# Tuning a minibinder against osmotically inducible protein C

The target is osmotically inducible protein C: MSIIANATVQTLPEPWKGEVSSGTHQFLTDKPEAFGGHDTGPAPYDFLTASLASCTMITLRMYAKHKEIDLGDFSVEVDFHTNREQQERIERRVIFQQPVSQDLQEKLLNVCSKTPVTKTLLRSLDIHTMIL

The starting minibinder is: GLFTKQEVKEELALLQGLMQYAMIWIVIAEADEDDLENAASILRAAKNFHAAAGSLYTHVRRNHRHQTRRYFRERRIRLNRVRDAAAALERAL

Predicted complex (target, then binder):
């Protein structure tokens, strides 16, 4: 089993700020001002939704390039929903600037359902935790 | 010469990116309903590329603190496999 991605977060003196390192990138995580933070970086679920959105965008562009299809400009929106029963849903929308035929839409939806982060989120994960 | 801690970190990050790249091609190939022969070729090449990158990743991660002559020989073998697998994926695409 190989590590395909990693991240570390180091606490900083300010609540609730942390310094994130992932791959070769560094950035902050924090809470919004309404929740006592300084809004200096994404909150945890912002990273989760951004991960799915970026994976979807990249996969669709690679698929389209391979098929010699010009999708034009588009965006991917991801909403993470919860309720008081703590049920969870994700809504994903792919928004094109040009018309897309019904046949192509069906192919793109099939690709979206199979993106790597989509597949990861749809299965149970084995999470081991240690304190050192 | 010997690799520094930073150079090892950069190599591991690159190999992680290669494995992620391979994973995308695996799922694109699995989703293709139109050109099944080409998709099967891409799938085989992408799986091999993922495995080769993973093998080199594991070797470097486990052994980089003891950069002996054996370390570099084993690393070179795996690096050559990554390069061959990348070329094979490019040809399939």
């Amino acid at each position: 089993m190989s590590i395909i991605a990693n991240a570390t977060v180091q606490t900083l003196p300010e609540p609730w700020k942390g310094e994130v390192s992932s791959g070769t990138h560094q950035f902050l995580t924090d809470k919004p001002e309404a929740f006592g933070g300084h809004d200096t970086g994404p909150a945890p679920y912002d990273f989760l939704t951004a991960s799915l959105a970026s994976c979807t965008m990249i996969t669709l562009r690679m698929y389209a390039k391979h098929k010699e299809i010009d999708l034009g400009d588009f965006s991917v929106e991801v909403d993470f929903h919860t309720n008081r029963e703590q049920q969870e849903r994700i809504e994903r929308r792919v928004i094109f600037q040009q018309p897309v035929s019904q046949d192509l839409q069906e192919k793109l939806l099939n690709v979206c359902s199979k993106t790597p982060v989509t597949k990861t989120l749809l299965r149970s994960l084995d999470i081991h935790t240690m304190i050192l | 010469g010997l690799f520094t801690k930073q150079e090892v970190k950069e190599e591991l990050a690159l190999l992680q990116g290669l494995m992620q790249y391979a994973m995308i091609w695996i799922v694109i190939a699995e989703a293709d309903e139109d050109d099944l022969e080409n998709a099967a070729s891409i799938l085989r090449a992408a799986k091999n590329f993922h495995a080769a990158a993973g093998s080199l990743y594991t070797h470097v991660r486990r052994n980089h603190r003891h950069q002996t002559r054996r370390y570099f020989r084993e690393r070179r073998i795996r690096l050559n496999r990554v390069r061959d697998a990348a070329a094979a994926l490019e040809r399939a695409l």

Every structure and outcome here is a computational prediction, and none has been measured in the lab.

## The binder's first helix and adjoining loop

Q: What does W25R do in the binder's first helix?

A: The variant ranks worse than the starting design. Trp25 lies against the target's Met62 and His66, while arginine keeps only Met62. The broad indole ring probably covers this patch better than a flexible, charged chain.

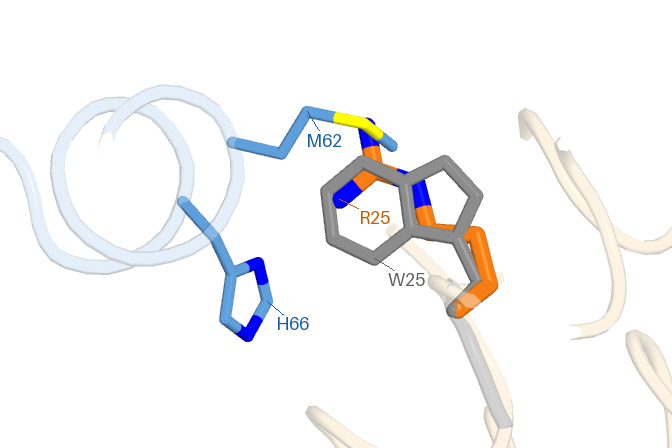
W25R, with the old side chain in gray, the new one in orange, and target residues Met62 and His66 in blue. Only one of the repeated predictions is pictured each time, with dashes for its possible hydrogen bonds; the text counts only contacts that most of the models share.

Q: How does E33M fare in the loop after that helix?

A: It ranks about the same. Glu33 only grazes the target's Asn110, so there seems little to lose. Methionine finds no lasting partner, although the binder's Val27 picks up the target's Thr115.

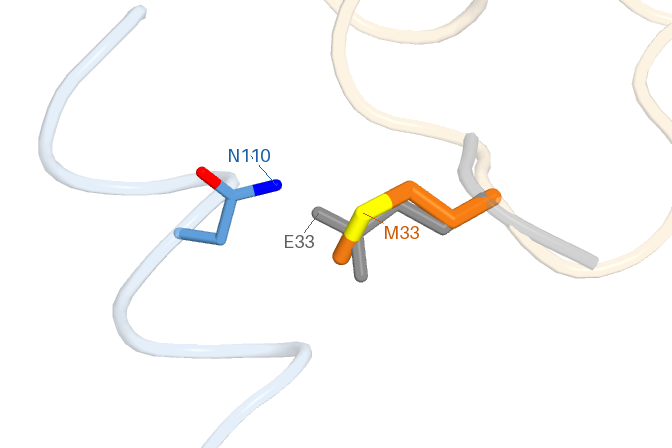
E33M beside the target's Asn110.

Q: What about I28Y, in the first helix?

A: The predicted loss is large. Ile28 nestles against the target's Thr59, Met62 and Tyr63, and with tyrosine the binder cannot be placed reliably. The ring may be too bulky for this site.

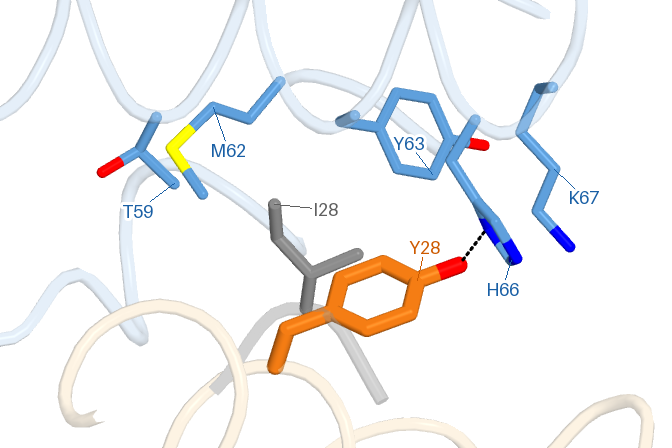
I28Y with the target's Thr59, Met62, Tyr63, His66 and Lys67.

Q: What happens with A31W, at the end of the same helix?

A: The predicted effect is neutral. Ala31 touches the target's Val111, and its backbone hydrogen-bonds to the target's Asn110. Tryptophan exchanges these for packing against the target's Lys114, apparently an even trade.

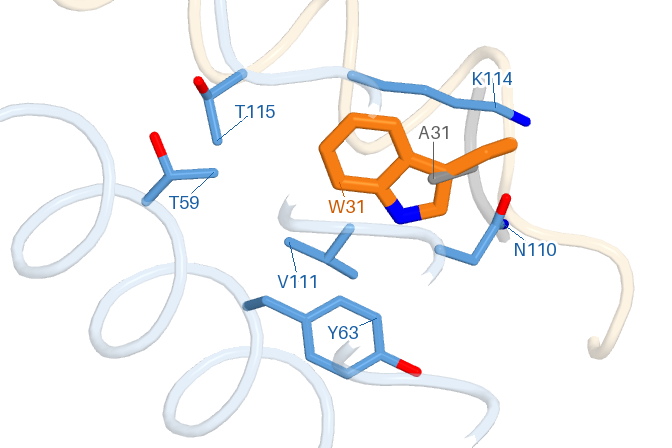
A31W among target residues including Asn110, Val111 and Lys114.

Q: How does Q16F, earlier in the helix, compare?

A: It is predicted to destabilize the complex. Gln16 rests on the target's Ile4 and Ala5 and hydrogen-bonds to its Asn6. The phenylalanine side chain cannot form that bond, a possible cause, though the variant's pose is too uncertain to tell.

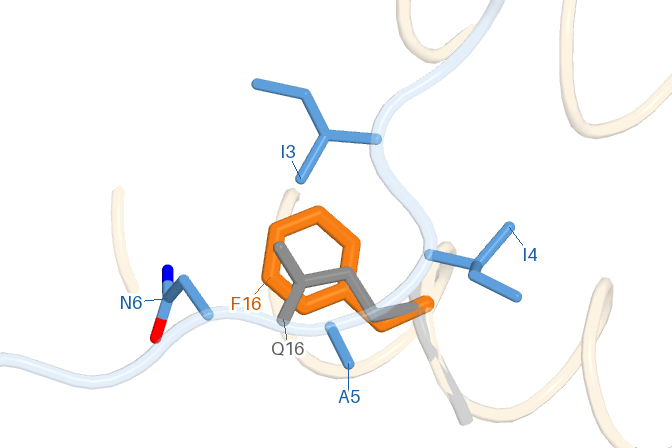
Q16F beside the target's Ile3, Ile4, Ala5 and Asn6.

Q: What is the effect of D35Y in the binder's loop?

A: It ranks worse. Neither side chain holds on to the target. Elsewhere, the binder's Ala31 loses the target's Val111, while the binder's Ala13 gains the target's Gly23. These shifts do not clearly explain the result.

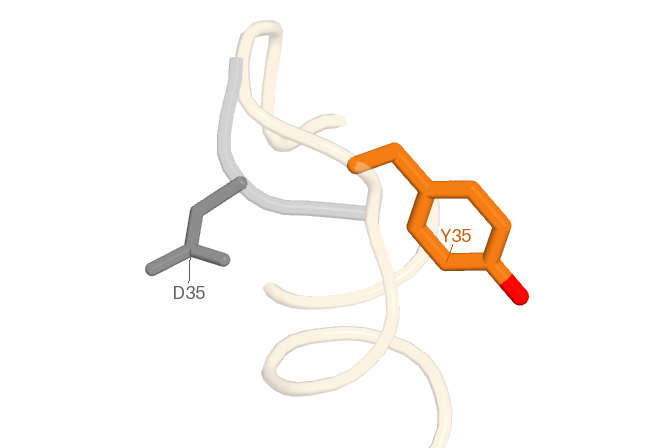
D35Y, with the old binder overlaid on the new pose and no target residue near enough to draw.

Q: Back in the first helix, what does I28S do?

A: It ranks far worse, with no dependable pose. Small, polar serine probably cannot replace isoleucine's packing against the target's Thr59, Met62 and Tyr63. Together with I28Y, this suggests a site that needs a medium-sized hydrophobic side chain.

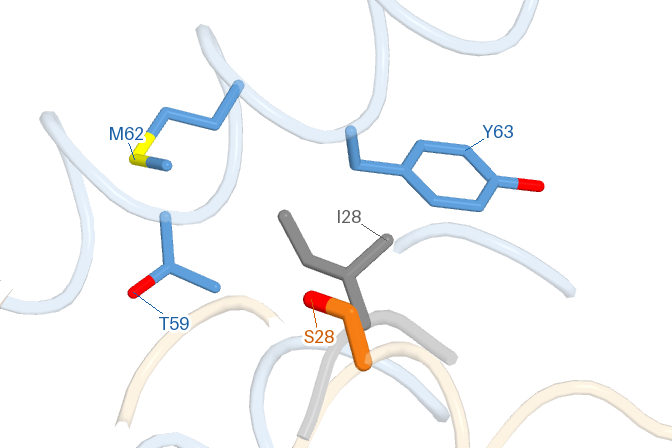
I28S with the target's Thr59, Met62 and Tyr63.

Q: And E30L, near the end of that helix?

A: The ranking hardly moves. Glu30 forms a salt bridge with the target's Lys119, whereas leucine merely brushes the target's Lys114. The binder's Ala13 gains the target's Gly23, and the binder's Gln16 loses its bond to the target's Asn6. This salt bridge appears dispensable.

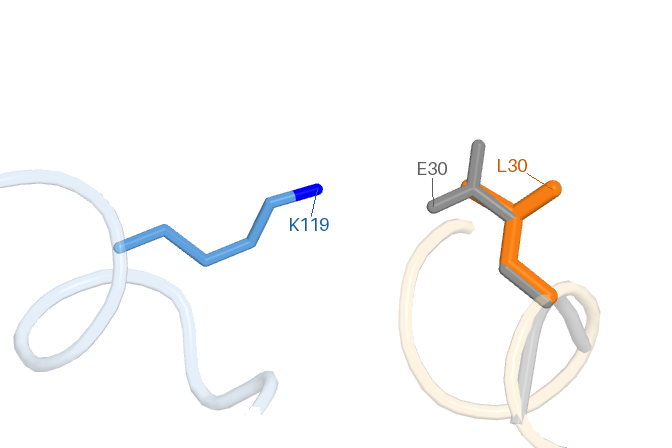
E30L beside the target's Lys119.

Q: What comes of V27W, one helical turn earlier?

A: It is expected to reduce affinity. Val27 sits against the target's Lys114 and Pro116, and tryptophan leaves the binder's placement uncertain. There may be too little room here for an indole ring.

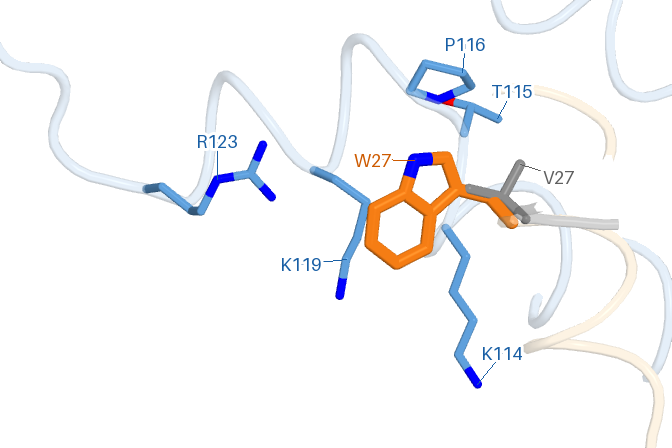
V27W with the target's Lys114, Thr115, Pro116, Lys119 and Arg123.

Q: How does the binder's loop respond to D32Y?

A: The predicted effect is strongly negative. Asp32 makes a salt bridge with the target's Lys67, and the tyrosine variant has no trustworthy pose. Losing the negative charge opposite that lysine is a plausible cause.

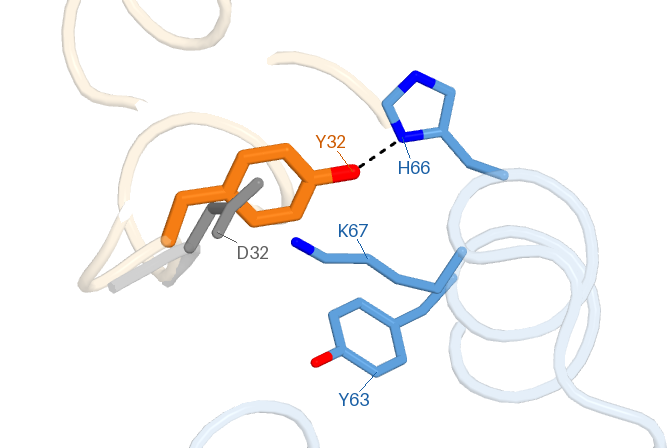
D32Y near the target's Tyr63, His66 and Lys67.

Q: What about D34Q, further along the loop?

A: This is a predicted loss. The salt bridge from Asp34 to the target's Lys107 becomes a hydrogen bond. The neutral amide reaches the same partner, so the charge itself seems to matter.

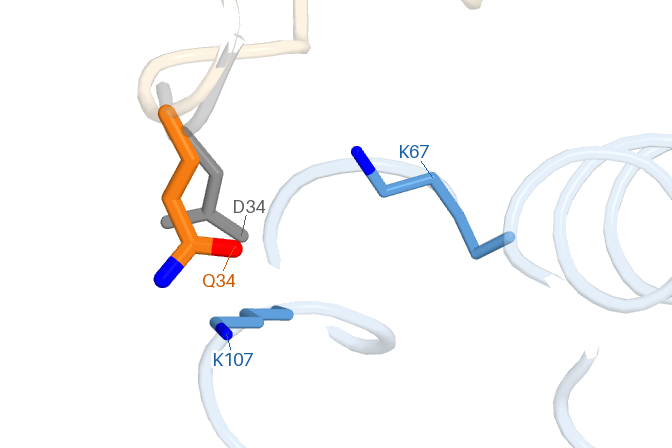
D34Q with the target's Lys67 and Lys107.

## The binder's second helix and C-terminus

Q: What does R61M change in the second helix?

A: The variant ranks level with the running best. Arg61 leans on the target's Ile3, which methionine scarcely reaches. That packing probably contributes little.

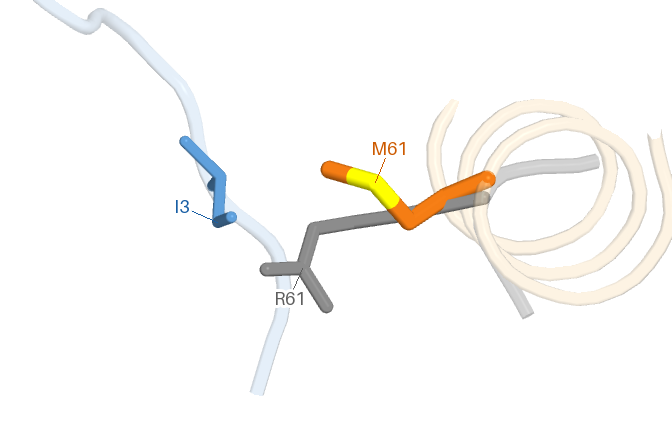
R61M beside the target's Ile3.

Q: How does L93D fare at the binder's C-terminus?

A: There is no clear predicted gain or loss, and the starting design remains the running best. Leu93 skims the target's His66, while aspartate hydrogen-bonds to it. The binder's Ile28 also trades the target's Thr59 for His66, and the binder's Val27 gains the target's Thr115. These changes may offset one another.

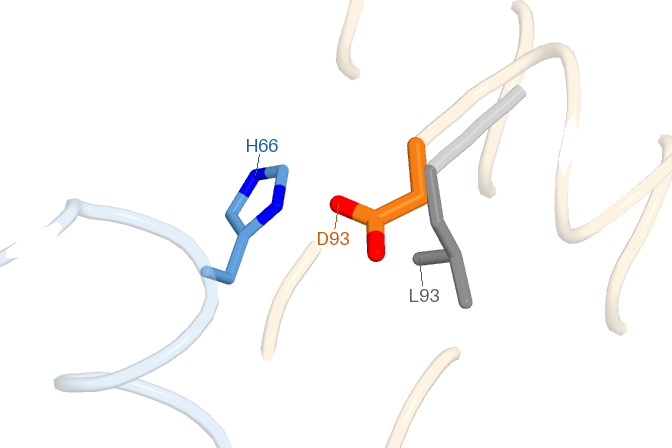
L93D beside the target's His66.

## The middle of the binder's first helix

Q: What happens with M19Q?

A: The variant ranks better and becomes the running best, so M19Q carries forward. Met19 packs against the target's Ser2 and Ile4. Glutamine keeps Ile4 and hydrogen-bonds to the target's Ser2 and the backbone of its Ile3, while the binder's Ala13 gains the target's Gly23. An amide of similar length to methionine likely suits the exposed polar groups of this target loop.

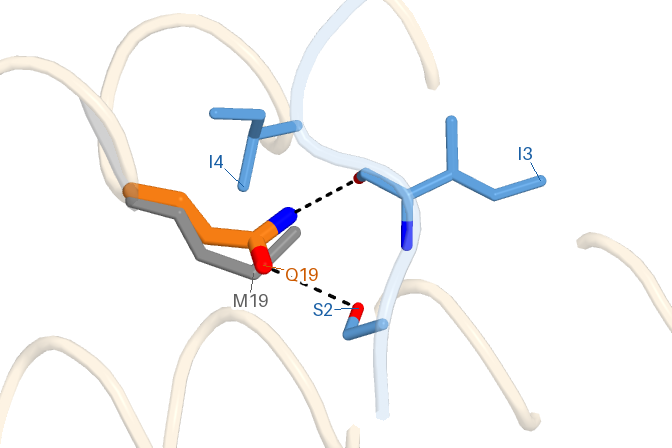
M19Q with the target's Ser2, Ile3 and Ile4.

Q: What does M23W do, a turn further along?

A: It ranks worse than the new running best. Methionine and tryptophan both lie against the target's Ile4 and Pro116, so the contacts leave the loss unexplained.

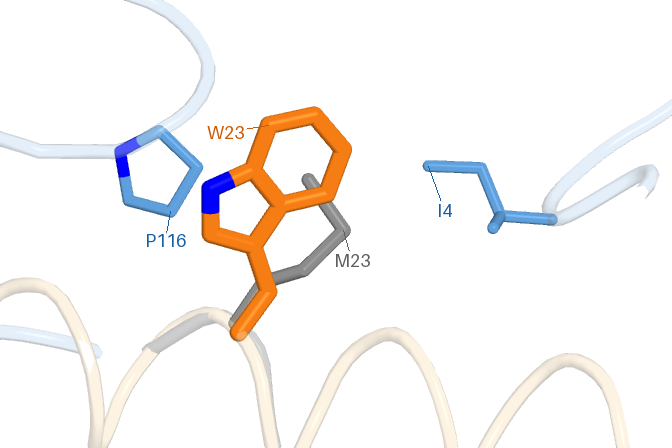
M23W with the target's Ile4 and Pro116.

Q: And M23L at the same position?

A: The ranking is essentially unchanged, though leucine makes only glancing contact with the target's Ile4 and Pro116. The position seems to tolerate looser packing more readily than a large, rigid ring.

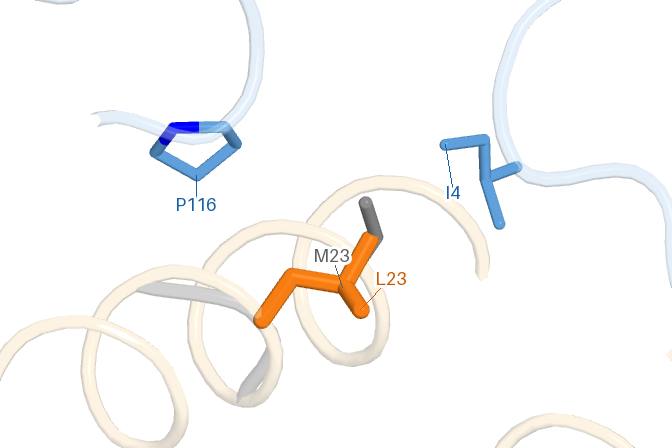
M23L with the target's Ile4 and Pro116.

## Where the binder's first helix meets the loop

Q: What is the effect of D32R in the loop?

A: It is predicted to destabilize the complex greatly. Arginine gives up the salt bridge to the target's Lys67 and finds no stable partner. The binder's Asp34 also loses its bridge to the target's Lys107, and the binder's Ile42 leaves the target's His66. Like D32Y, this points to a need for negative charge, and here repulsion may add to the cost.

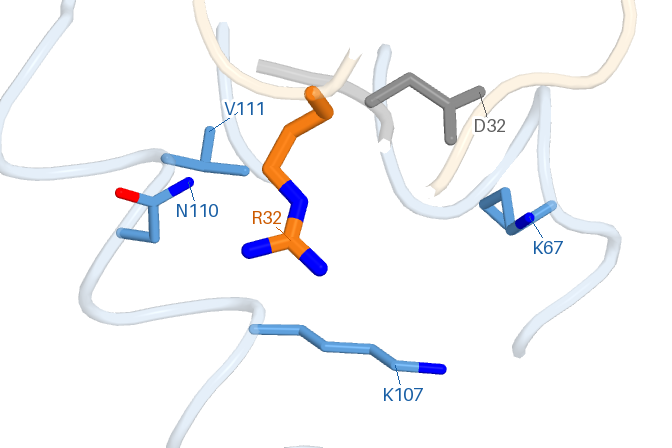
D32R with the target's Lys67, Lys107, Asn110 and Val111.

Q: How does V27G, in the first helix, compare?

A: It brings a large predicted gain and joins M19Q in the running best. Where valine presses on the target's Lys114 and Pro116, glycine only grazes its Lys114 and Lys119. The binder's Ala31 now packs against the target's Asn110 and Lys114, and the binder's Asp34 against the target's Lys107, although the binder's Gln16 loses its bond to the target's Asn6.

Glycine usually costs a helix some stability, but removing the side chain may let neighboring residues settle closer to the target. That reading also fits the loss with V27W.

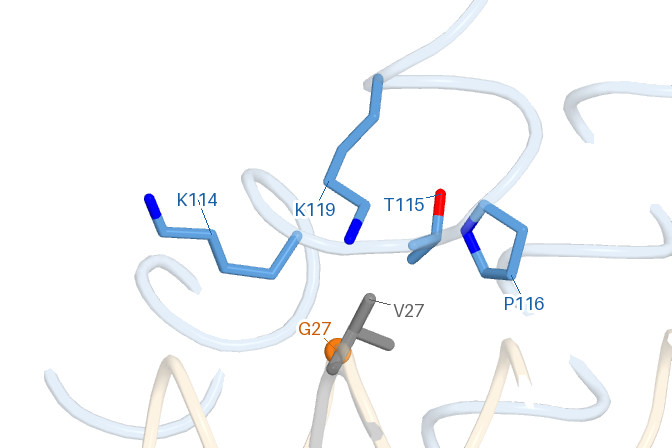
V27G with the target's Lys114, Thr115, Pro116 and Lys119.

Q: What does D35F do in the loop?

A: It ranks far worse. Asp35 hardly meets the target's Lys67. Phenylalanine packs against that lysine, but the binder's Asp34 loses its packing with the target's Lys107. These contacts do not account for so large a loss. Given D35Y, an aromatic ring in place of this aspartate may disturb the loop.

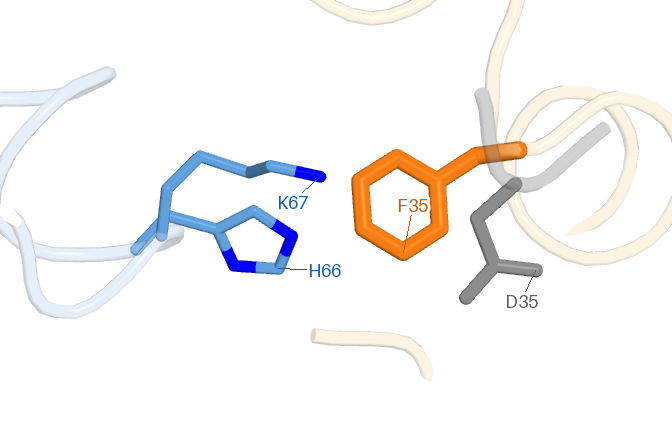
D35F near the target's His66 and Lys67.

## The interface as a whole

The best design overall carries the substitutions M19Q and V27G. It ranks far better than the start, and its interface is predicted with confidence.

Its sequence is: GLFTKQEVKEELALLQGLQQYAMIWIGIAEADEDDLENAASILRAAKNFHAAAGSLYTHVRRNHRHQTRRYFRERRIRLNRVRDAAAALERAL

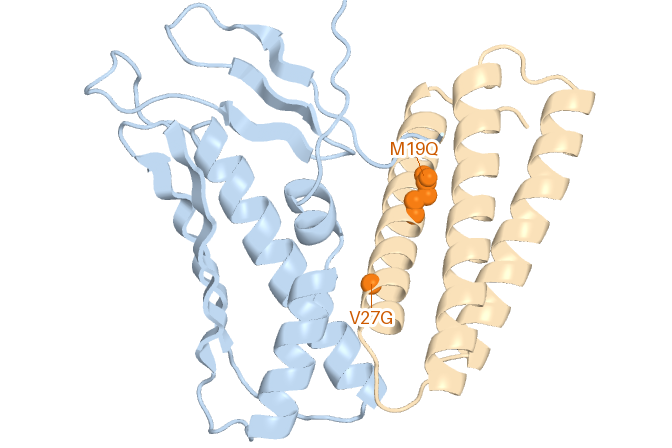
The final complex, with the target in pale blue, the binder in pale orange, and the M19Q and V27G sites as orange spheres.

The predictions favor a binder helix that lays hydrophobic side chains on the target's Thr59, Met62, Tyr63 and His66. Binder position 28 prefers isoleucine to tyrosine or serine, and position 25 prefers tryptophan to arginine. The binder's Tyr21 and Ile24 share this patch but are not varied. Along the target's N-terminal loop, the predictions favor glutamine at binder positions 16 and 19.

In the binder's loop, the favored pattern is acidic: Asp32 facing the target's Lys67, Asp34 facing the target's Lys107, and Asp35 alongside. Binder position 27 does best with glycine, while positions 30, 31, 33, 61 and 93 each tolerate the one substitution tried. The predictions argue against large rings at binder positions 16, 23, 27, 28 and 35, and against removing the negative charge at 32 or 34.